Engineer: The target is a DUF4911 domain-containing protein from Thermodesulfobacteriota, possibly a single domain of it. Its sequence is MPTISIRLKNNSESVYFQSIIGTYSHIAWVRTDDPESGIIQVITTDDLLQETRNILERLGKEIEFEEVGPAGQ

The starting design is an 81-residue minibinder: SMAEIREELINILEKYMGGKKTKTIAELLMDLVKQLLELSPEDKAAYIAEKEAELAQAQSEEEKNEFVIALTKFLIKVVKQ

Folding the sequences together gives this model.
Amino acid sequence: MPTISIRLKNNSESVYFQSIIGTYSHIAWVRTDDPESGIIQVITTDDLLQETRNILERLGKEIEFEEVGPAGQ
Amino acid sequence: SMAEIREELINILEKYMGGKKTKTIAELLMDLVKQLLELSPEDKAAYIAEKEAELAQAQSEEEKNEFVIALTKFLIKVVKQ
């Protein structure tokens, strides 16, 4: 299942980010391994990956984050 | 009406997110509202059941997330109308 990892610029916005993505629970869901890192994993399916990226791009205009690839690559 | 739904959504966002730069989030969530209103009765019922379970869980926690509670209540209300 495709996963998009993001790092929040401001960790205090994690509650808002996760709550807003949670309204799209039929499309994607979120997981965090380390709340202090500001890294949130957004998990979806191949069929819904583009819609998930569109939602994230729109949300990112107001809750700043960067995609952290497996740049981790 | 959609105007009333949008007003309530904006009030929730302003209360919990400080009001700054929430217009895009409001537009995003209003697009979701439109999608939810077009669901079949069966899909609406499934969404409501999921959100009522999430609401009950959020309300049962010692440290309540009031944003999640308000947003979830709003979505249930919208889909039930």

Where does it sit on the target?

Analyst: It covers a largely helical surface, with target Ile20, Tyr24 and Leu59 forming a hydrophobic patch and target Arg58 and Glu62 adding charge. The binder's second helix supplies much of the contact. All structures and outcomes here are computed predictions, not assay measurements.

Engineer: The first round puts glutamate in place of binder Leu28. Is that a stronger predicted binder than the start?

Analyst: No, it is predicted to be far weaker. Leu28, in the second helix, nestles against target Tyr24, Ile55, Arg58 and Leu59. With glutamate, the binder cannot be placed reliably, probably because burying a charge among those side chains is costly.

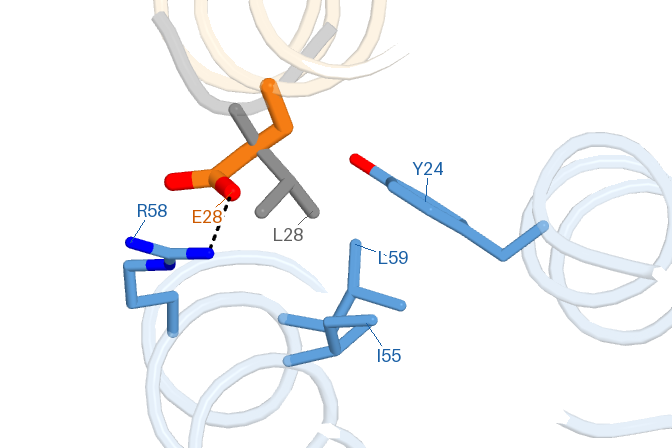
Glutamate in place of binder Leu28, near target Tyr24, Ile55, Arg58 and Leu59, with the old side chain gray, the new one orange and target residues blue. Here and below, any dashes link polar atoms that lie close in one sampled model; the discussion ignores those that don't recur across predictions.

Engineer: Does glutamate in place of binder Lys23 reduce the predicted affinity?

Analyst: No, it leaves it about as is, so the start remains the running best. This second-helix position loses its backbone hydrogen bond to target Glu62, apparently at little cost.

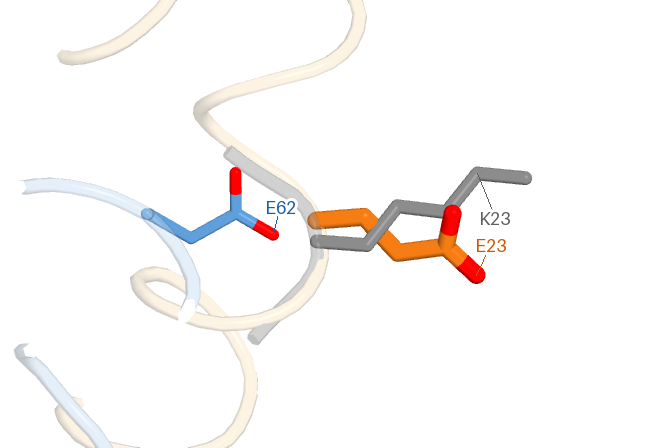
Glutamate in place of binder Lys23, with target Glu62.

Engineer: With alanine in place of binder Thr22, is modelled binding stronger or weaker?

Analyst: Neither; about equal. This loop threonine only grazes target Glu62, and alanine makes no lasting contact. Small packing gains and losses elsewhere seem to balance.

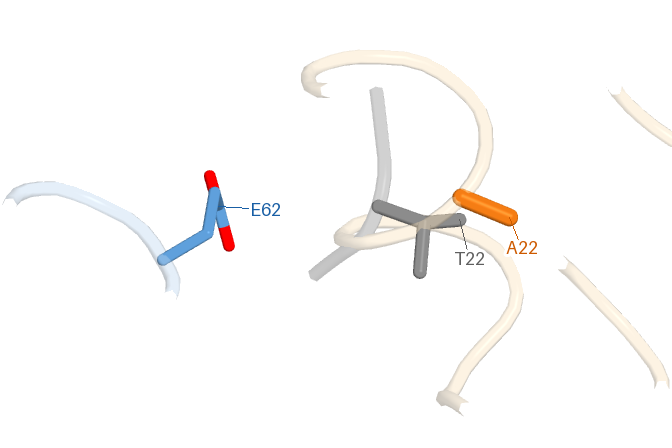
Alanine in place of binder Thr22, with target Glu62.

Engineer: Is isoleucine in place of binder Thr24 worth pursuing?

Analyst: Yes, it is predicted to bind better and becomes the running best. In the second helix, threonine rests against target Lys61 and Glu62. Isoleucine keeps that packing and the backbone hydrogen bond to Glu62, gives up the side-chain one, and reaches target Arg58. Its larger nonpolar surface may suit the carbon stems of these charged residues. Binder Lys20 also gains a salt bridge to target Glu13 and a hydrogen bond to the Glu62 backbone, while binder Lys21 loses its packing there.

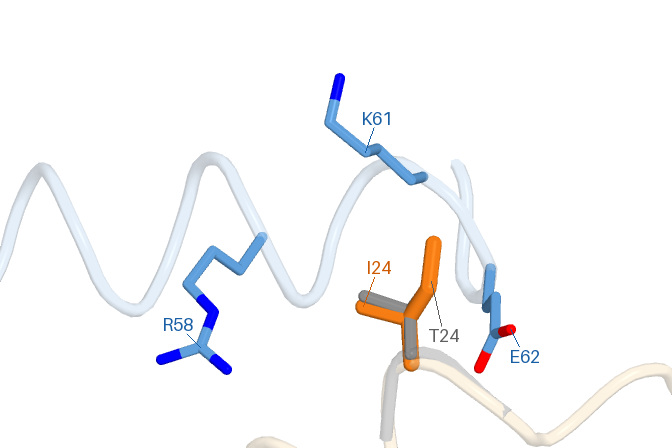
Isoleucine in place of binder Thr24, with target Arg58, Lys61 and Glu62.

Engineer: Does aspartate in place of binder Lys21 give a stronger predicted binder than the running best?

Analyst: No, a weaker one. The loop lysine only brushes target Glu62, but aspartate brings a negative charge close to that carboxylate. Repulsion is the likely cause.

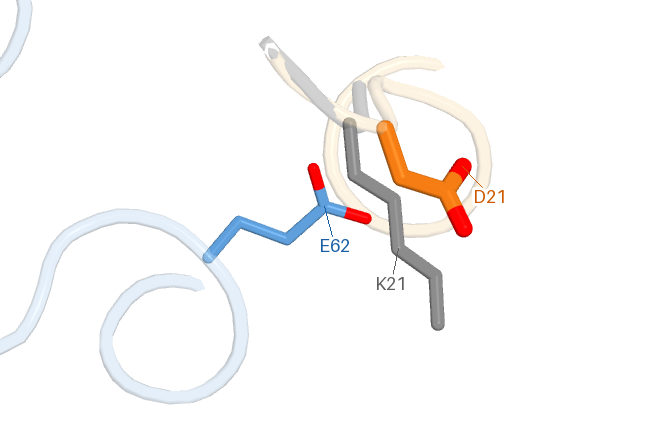
Aspartate in place of binder Lys21, with target Glu62.

Engineer: Does proline in place of binder Lys64 lower the computed affinity?

Analyst: No, it stays about level. Neither residue holds a contact with the target, and this loop seems to tolerate proline's restricted backbone.

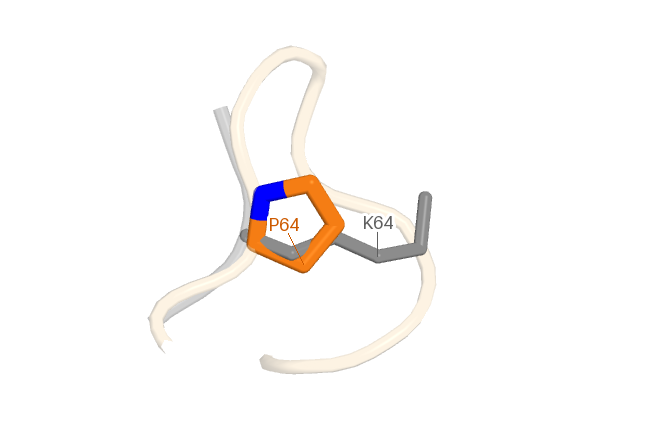
Proline in place of binder Lys64, with no target residue near enough to draw.

Engineer: Which word fits tryptophan in place of binder Lys20, stronger or weaker?

Analyst: Weaker, by a large predicted margin. The loop lysine lies against target Glu13 and Ile63, pairs with Glu13's charge and hydrogen bonds to the backbone of target Glu62. Tryptophan merely skims Glu62, suggesting that bulk cannot replace a flexible, positive side chain here.

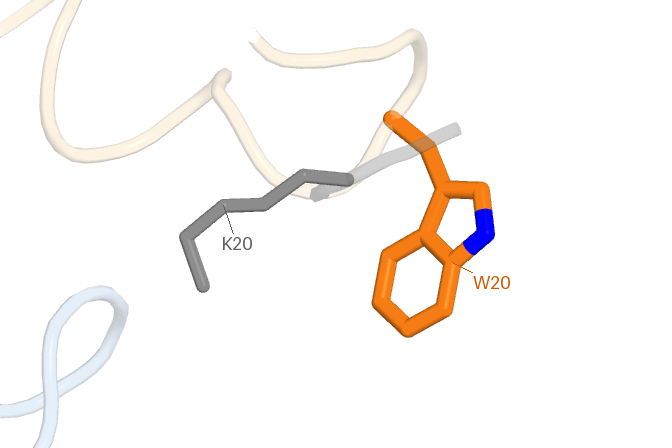
Tryptophan in place of binder Lys20, with the old binder overlaid on the new pose and no target residue near enough to draw.

Engineer: Is phenylalanine in place of binder Tyr16 worth taking further?

Analyst: Not for binding, which is predicted to be essentially unchanged. This first-helix position keeps its backbone hydrogen bond to the target's own Tyr16, so the binder's hydroxyl appears dispensable.

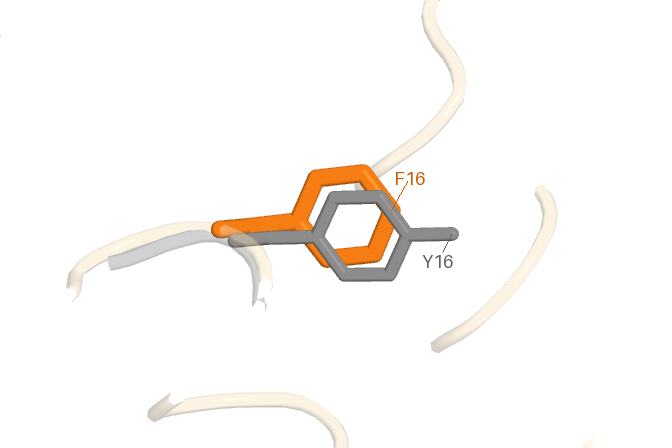
Phenylalanine in place of binder Tyr16, with no target residue near enough to draw.

Engineer: Is the variant with phenylalanine in place of binder Leu39 expected to bind more strongly than the running best?

Analyst: Yes, and it takes over as the running best. The loop leucine has no stable target contact, whereas phenylalanine settles against target His26. Binder Gln35 also gains a hydrogen bond to that histidine, though binder Phe67 loses contact with target Ile20. The larger ring plausibly helps by extending the interface.

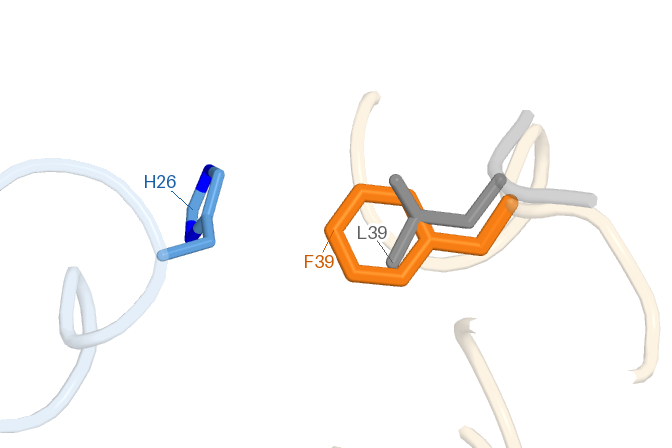
Phenylalanine in place of binder Leu39, with target His26.

Engineer: Does tryptophan in place of binder Glu27 reduce affinity?

Analyst: Yes, predicted affinity drops. Either residue at this second-helix position hardly reaches target Arg58, but with tryptophan, binder Ile24 loses its packing against that arginine. The ring may disturb its neighbour, and removing a negative charge near Arg58 could also matter.

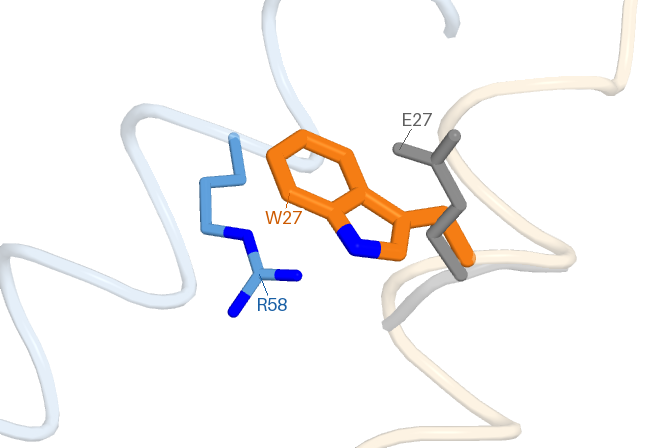
Tryptophan in place of binder Glu27, with target Arg58.

Engineer: Stronger or weaker with serine in place of binder Gln35?

Analyst: Neither; computed binding is about equal. Shortening this second-helix side chain removes its hydrogen bond to target His26. Either that bond contributes little, or new packing elsewhere, against target Ile20, Leu59 and Ile63, compensates.

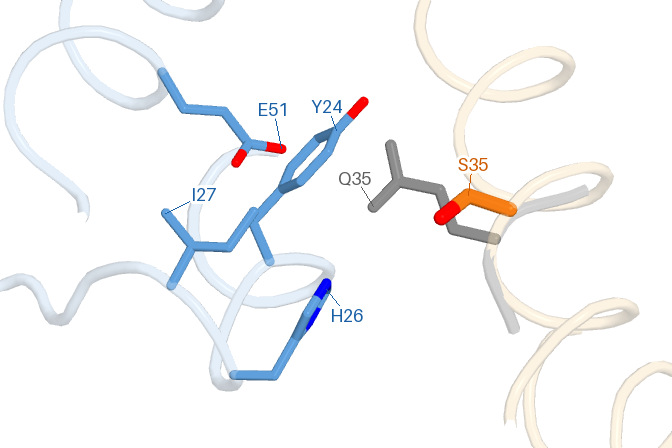
Serine in place of binder Gln35, with target Tyr24, His26, Ile27 and Glu51.

Engineer: Is phenylalanine in place of that same Gln35 worth pursuing?

Analyst: No, it is predicted to bind worse. The ring loses the hydrogen bond and scarcely meets target His26, although packing against target Ile20 and Leu59 appears elsewhere. Serine loses that bond without harm, so the likelier problem is accommodating a bulky, nonpolar ring.

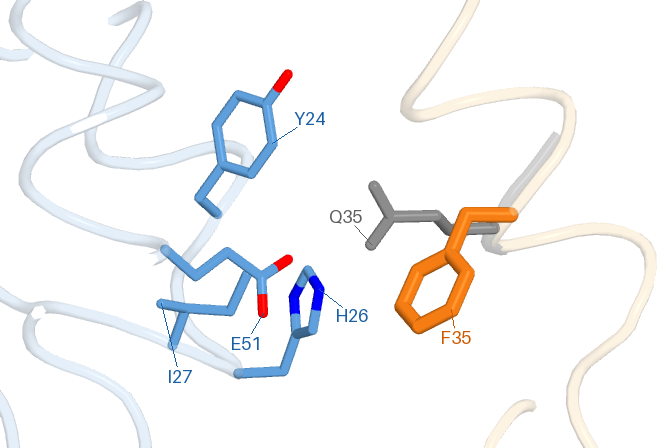
Phenylalanine in place of binder Gln35, with target Tyr24, His26, Ile27 and Glu51.

Engineer: Does leucine in place of binder Tyr47 make a stronger binder than the running best?

Analyst: No, the prediction is weaker. From the third helix, tyrosine hydrogen bonds to the backbone of target Thr23. Leucine is shorter, lacks the hydroxyl and makes no sustained contact. Gains elsewhere, including a hydrogen bond from binder Asn65 to target Ser19, apparently fail to compensate.

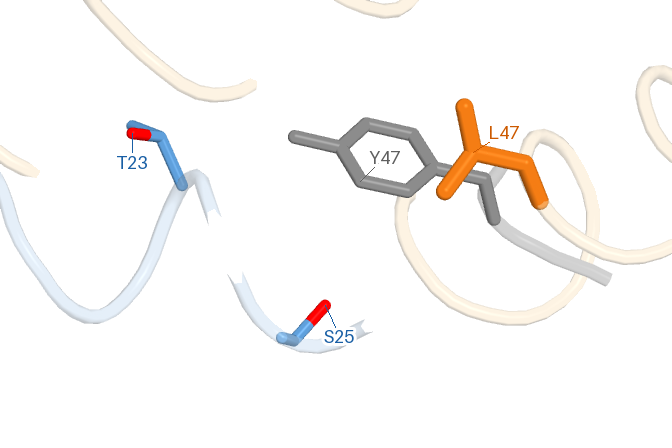
Leucine in place of binder Tyr47, with target Thr23 and Ser25.

Engineer: Does arginine in place of binder Lys20 cost any predicted affinity?

Analyst: No, it stays much the same, and lysine is retained. Arginine preserves the salt bridge to target Glu13, loses the hydrogen bond to the backbone of target Glu62 and leans on target Tyr16. Positive charge may be what matters most in this loop position.

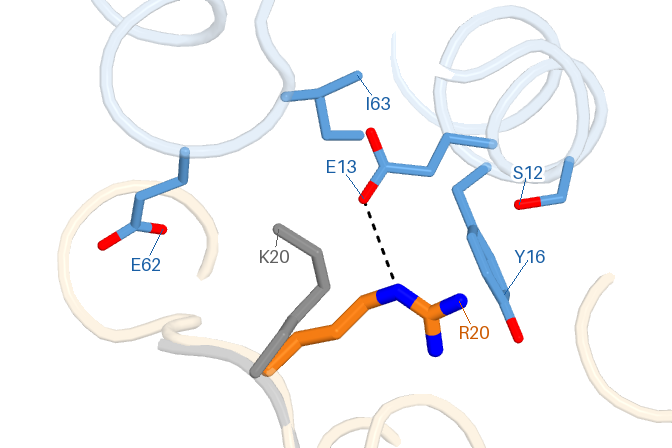
Arginine in place of binder Lys20, with target residues including Glu13, Tyr16 and Glu62.

Engineer: For tyrosine in place of binder Leu29, is the word stronger or weaker?

Analyst: Much weaker, as modelled. This second-helix leucine contacts target Thr23, and tyrosine reaches target Ile20 as well. However, binder Leu28 trades its packing on target Tyr24 for Leu59, and binder Lys20 loses its hydrogen bond to target Glu62. The larger side chain may push the surrounding interface out of register.

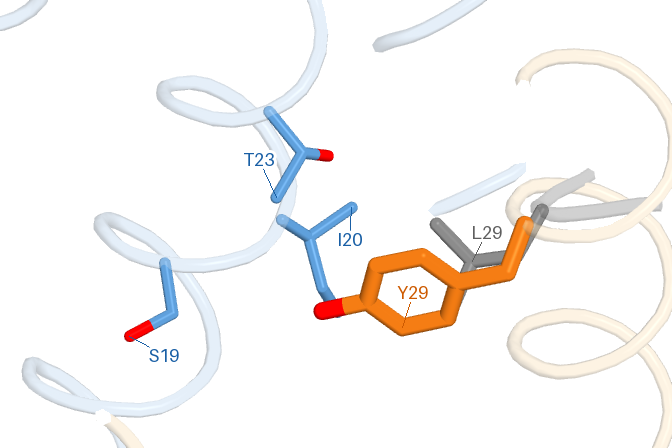
Tyrosine in place of binder Leu29, with target Ser19, Ile20 and Thr23.

Engineer: Is tyrosine in place of binder Glu50 worth keeping?

Analyst: Not for predicted binding, which is about unchanged. This third-helix position swaps a hydrogen bond to target Ser25 for packing against it, and binder Lys51 loses its own bond to that serine. The new packing, with contacts regained elsewhere on target Ile20, may offset those losses.

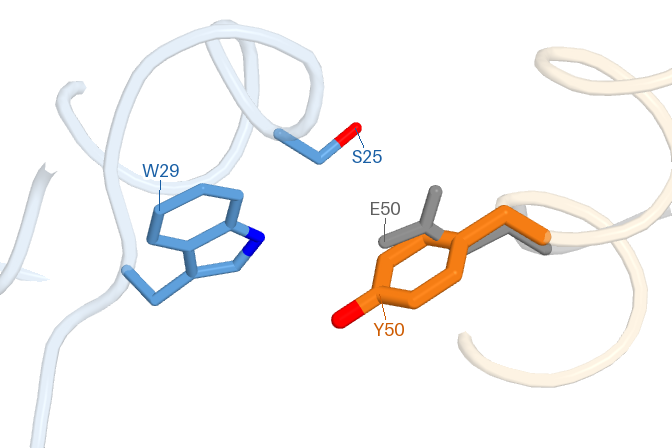
Tyrosine in place of binder Glu50, with target Ser25 and Trp29.

Engineer: This round revisits tryptophan in place of binder Lys20, now with Phe39 present. Is it stronger than the running best?

Analyst: No, it is predicted to be weaker. The salt bridge to target Glu13 and the hydrogen bond to target Glu62 vanish again, leaving only a glancing touch. Binder Lys21 now pairs with Glu13, and binder Met17 gains packing, which may explain why the setback is smaller than before.

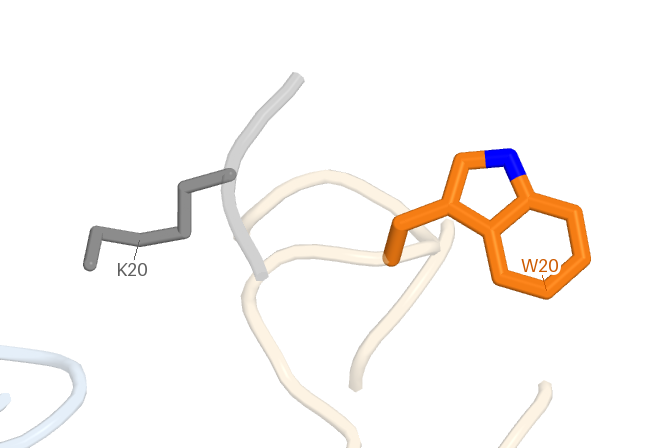
Tryptophan in place of binder Lys20, with the old binder superimposed on the new pose and no target residue near enough to draw.

Engineer: Does phenylalanine in place of binder Leu28 reduce the expected affinity?

Analyst: Yes, greatly. The ring still meets target Tyr24 and Arg58 and adds Ile20 and Leu59, but it loses Ile55 and the backbone hydrogen bond to Tyr24. Binder Lys20 and Lys23 also lose their hydrogen bonds to target Glu62, and the salt bridge to target Glu13 breaks. Hydrophobicity alone seems insufficient, as the bigger ring probably shifts how the binder sits.

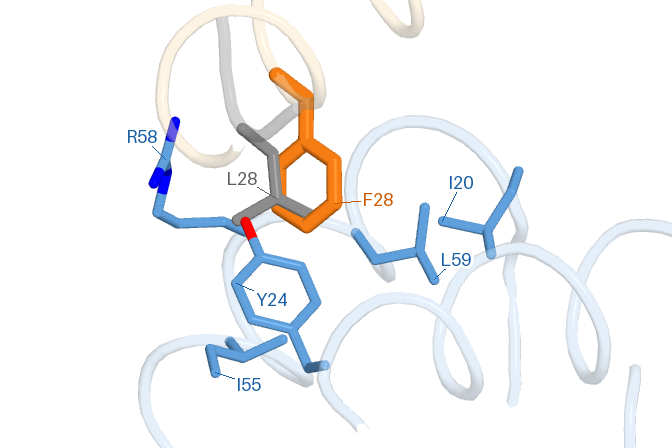
Phenylalanine in place of binder Leu28, with target Ile20, Tyr24, Ile55, Arg58 and Leu59.

Engineer: Which design is best overall?

Analyst: The one carrying isoleucine in place of Thr24 and phenylalanine in place of Leu39. It is predicted to bind far better than the start, with a confidently modelled interface. Its sequence is SMAEIREELINILEKYMGGKKTKIIAELLMDLVKQLLEFSPEDKAAYIAEKEAELAQAQSEEEKNEFVIALTKFLIKVVKQ

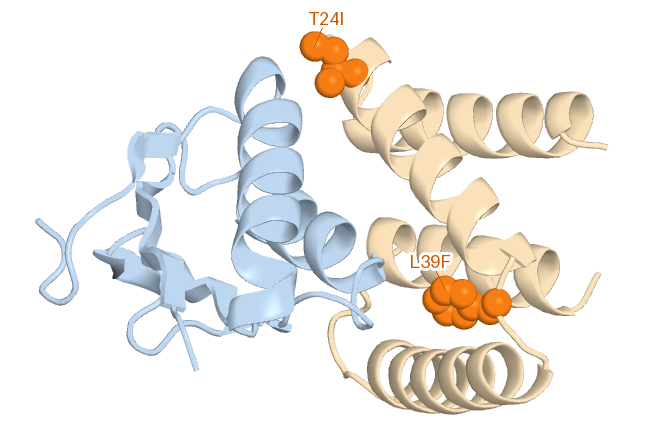
The whole final complex, with the target pale blue, the binder pale orange and side chains that differ from the start as orange spheres.

Engineer: What does this target want from a binder?

Analyst: The predictions favor an aliphatic face on the second helix, with binder Ile25, Leu28, Leu29 and Leu32 covering the patch around target Ile20, Thr23 and Tyr24. Binder Phe67, Leu71 and Leu75 add packing from the fourth helix, though no round probes them. The gains come from extending nonpolar contact, with binder Ile24 against target Arg58 and Lys61, and binder Phe39 against target His26.

Among polar contacts, they favor lysine or arginine at binder position 20, facing target Glu13, and tyrosine at binder position 47, reaching the backbone of target Thr23. The hydrogen bonds from binder Gln35 and Glu50 look replaceable.

On the binder, they disfavor negative charge at positions 21 and 28, and the aromatic replacements tried at positions 20, 27, 28, 29 and 35. A ring appears most useful where it reaches uncovered target surface while leaving the central fit largely intact.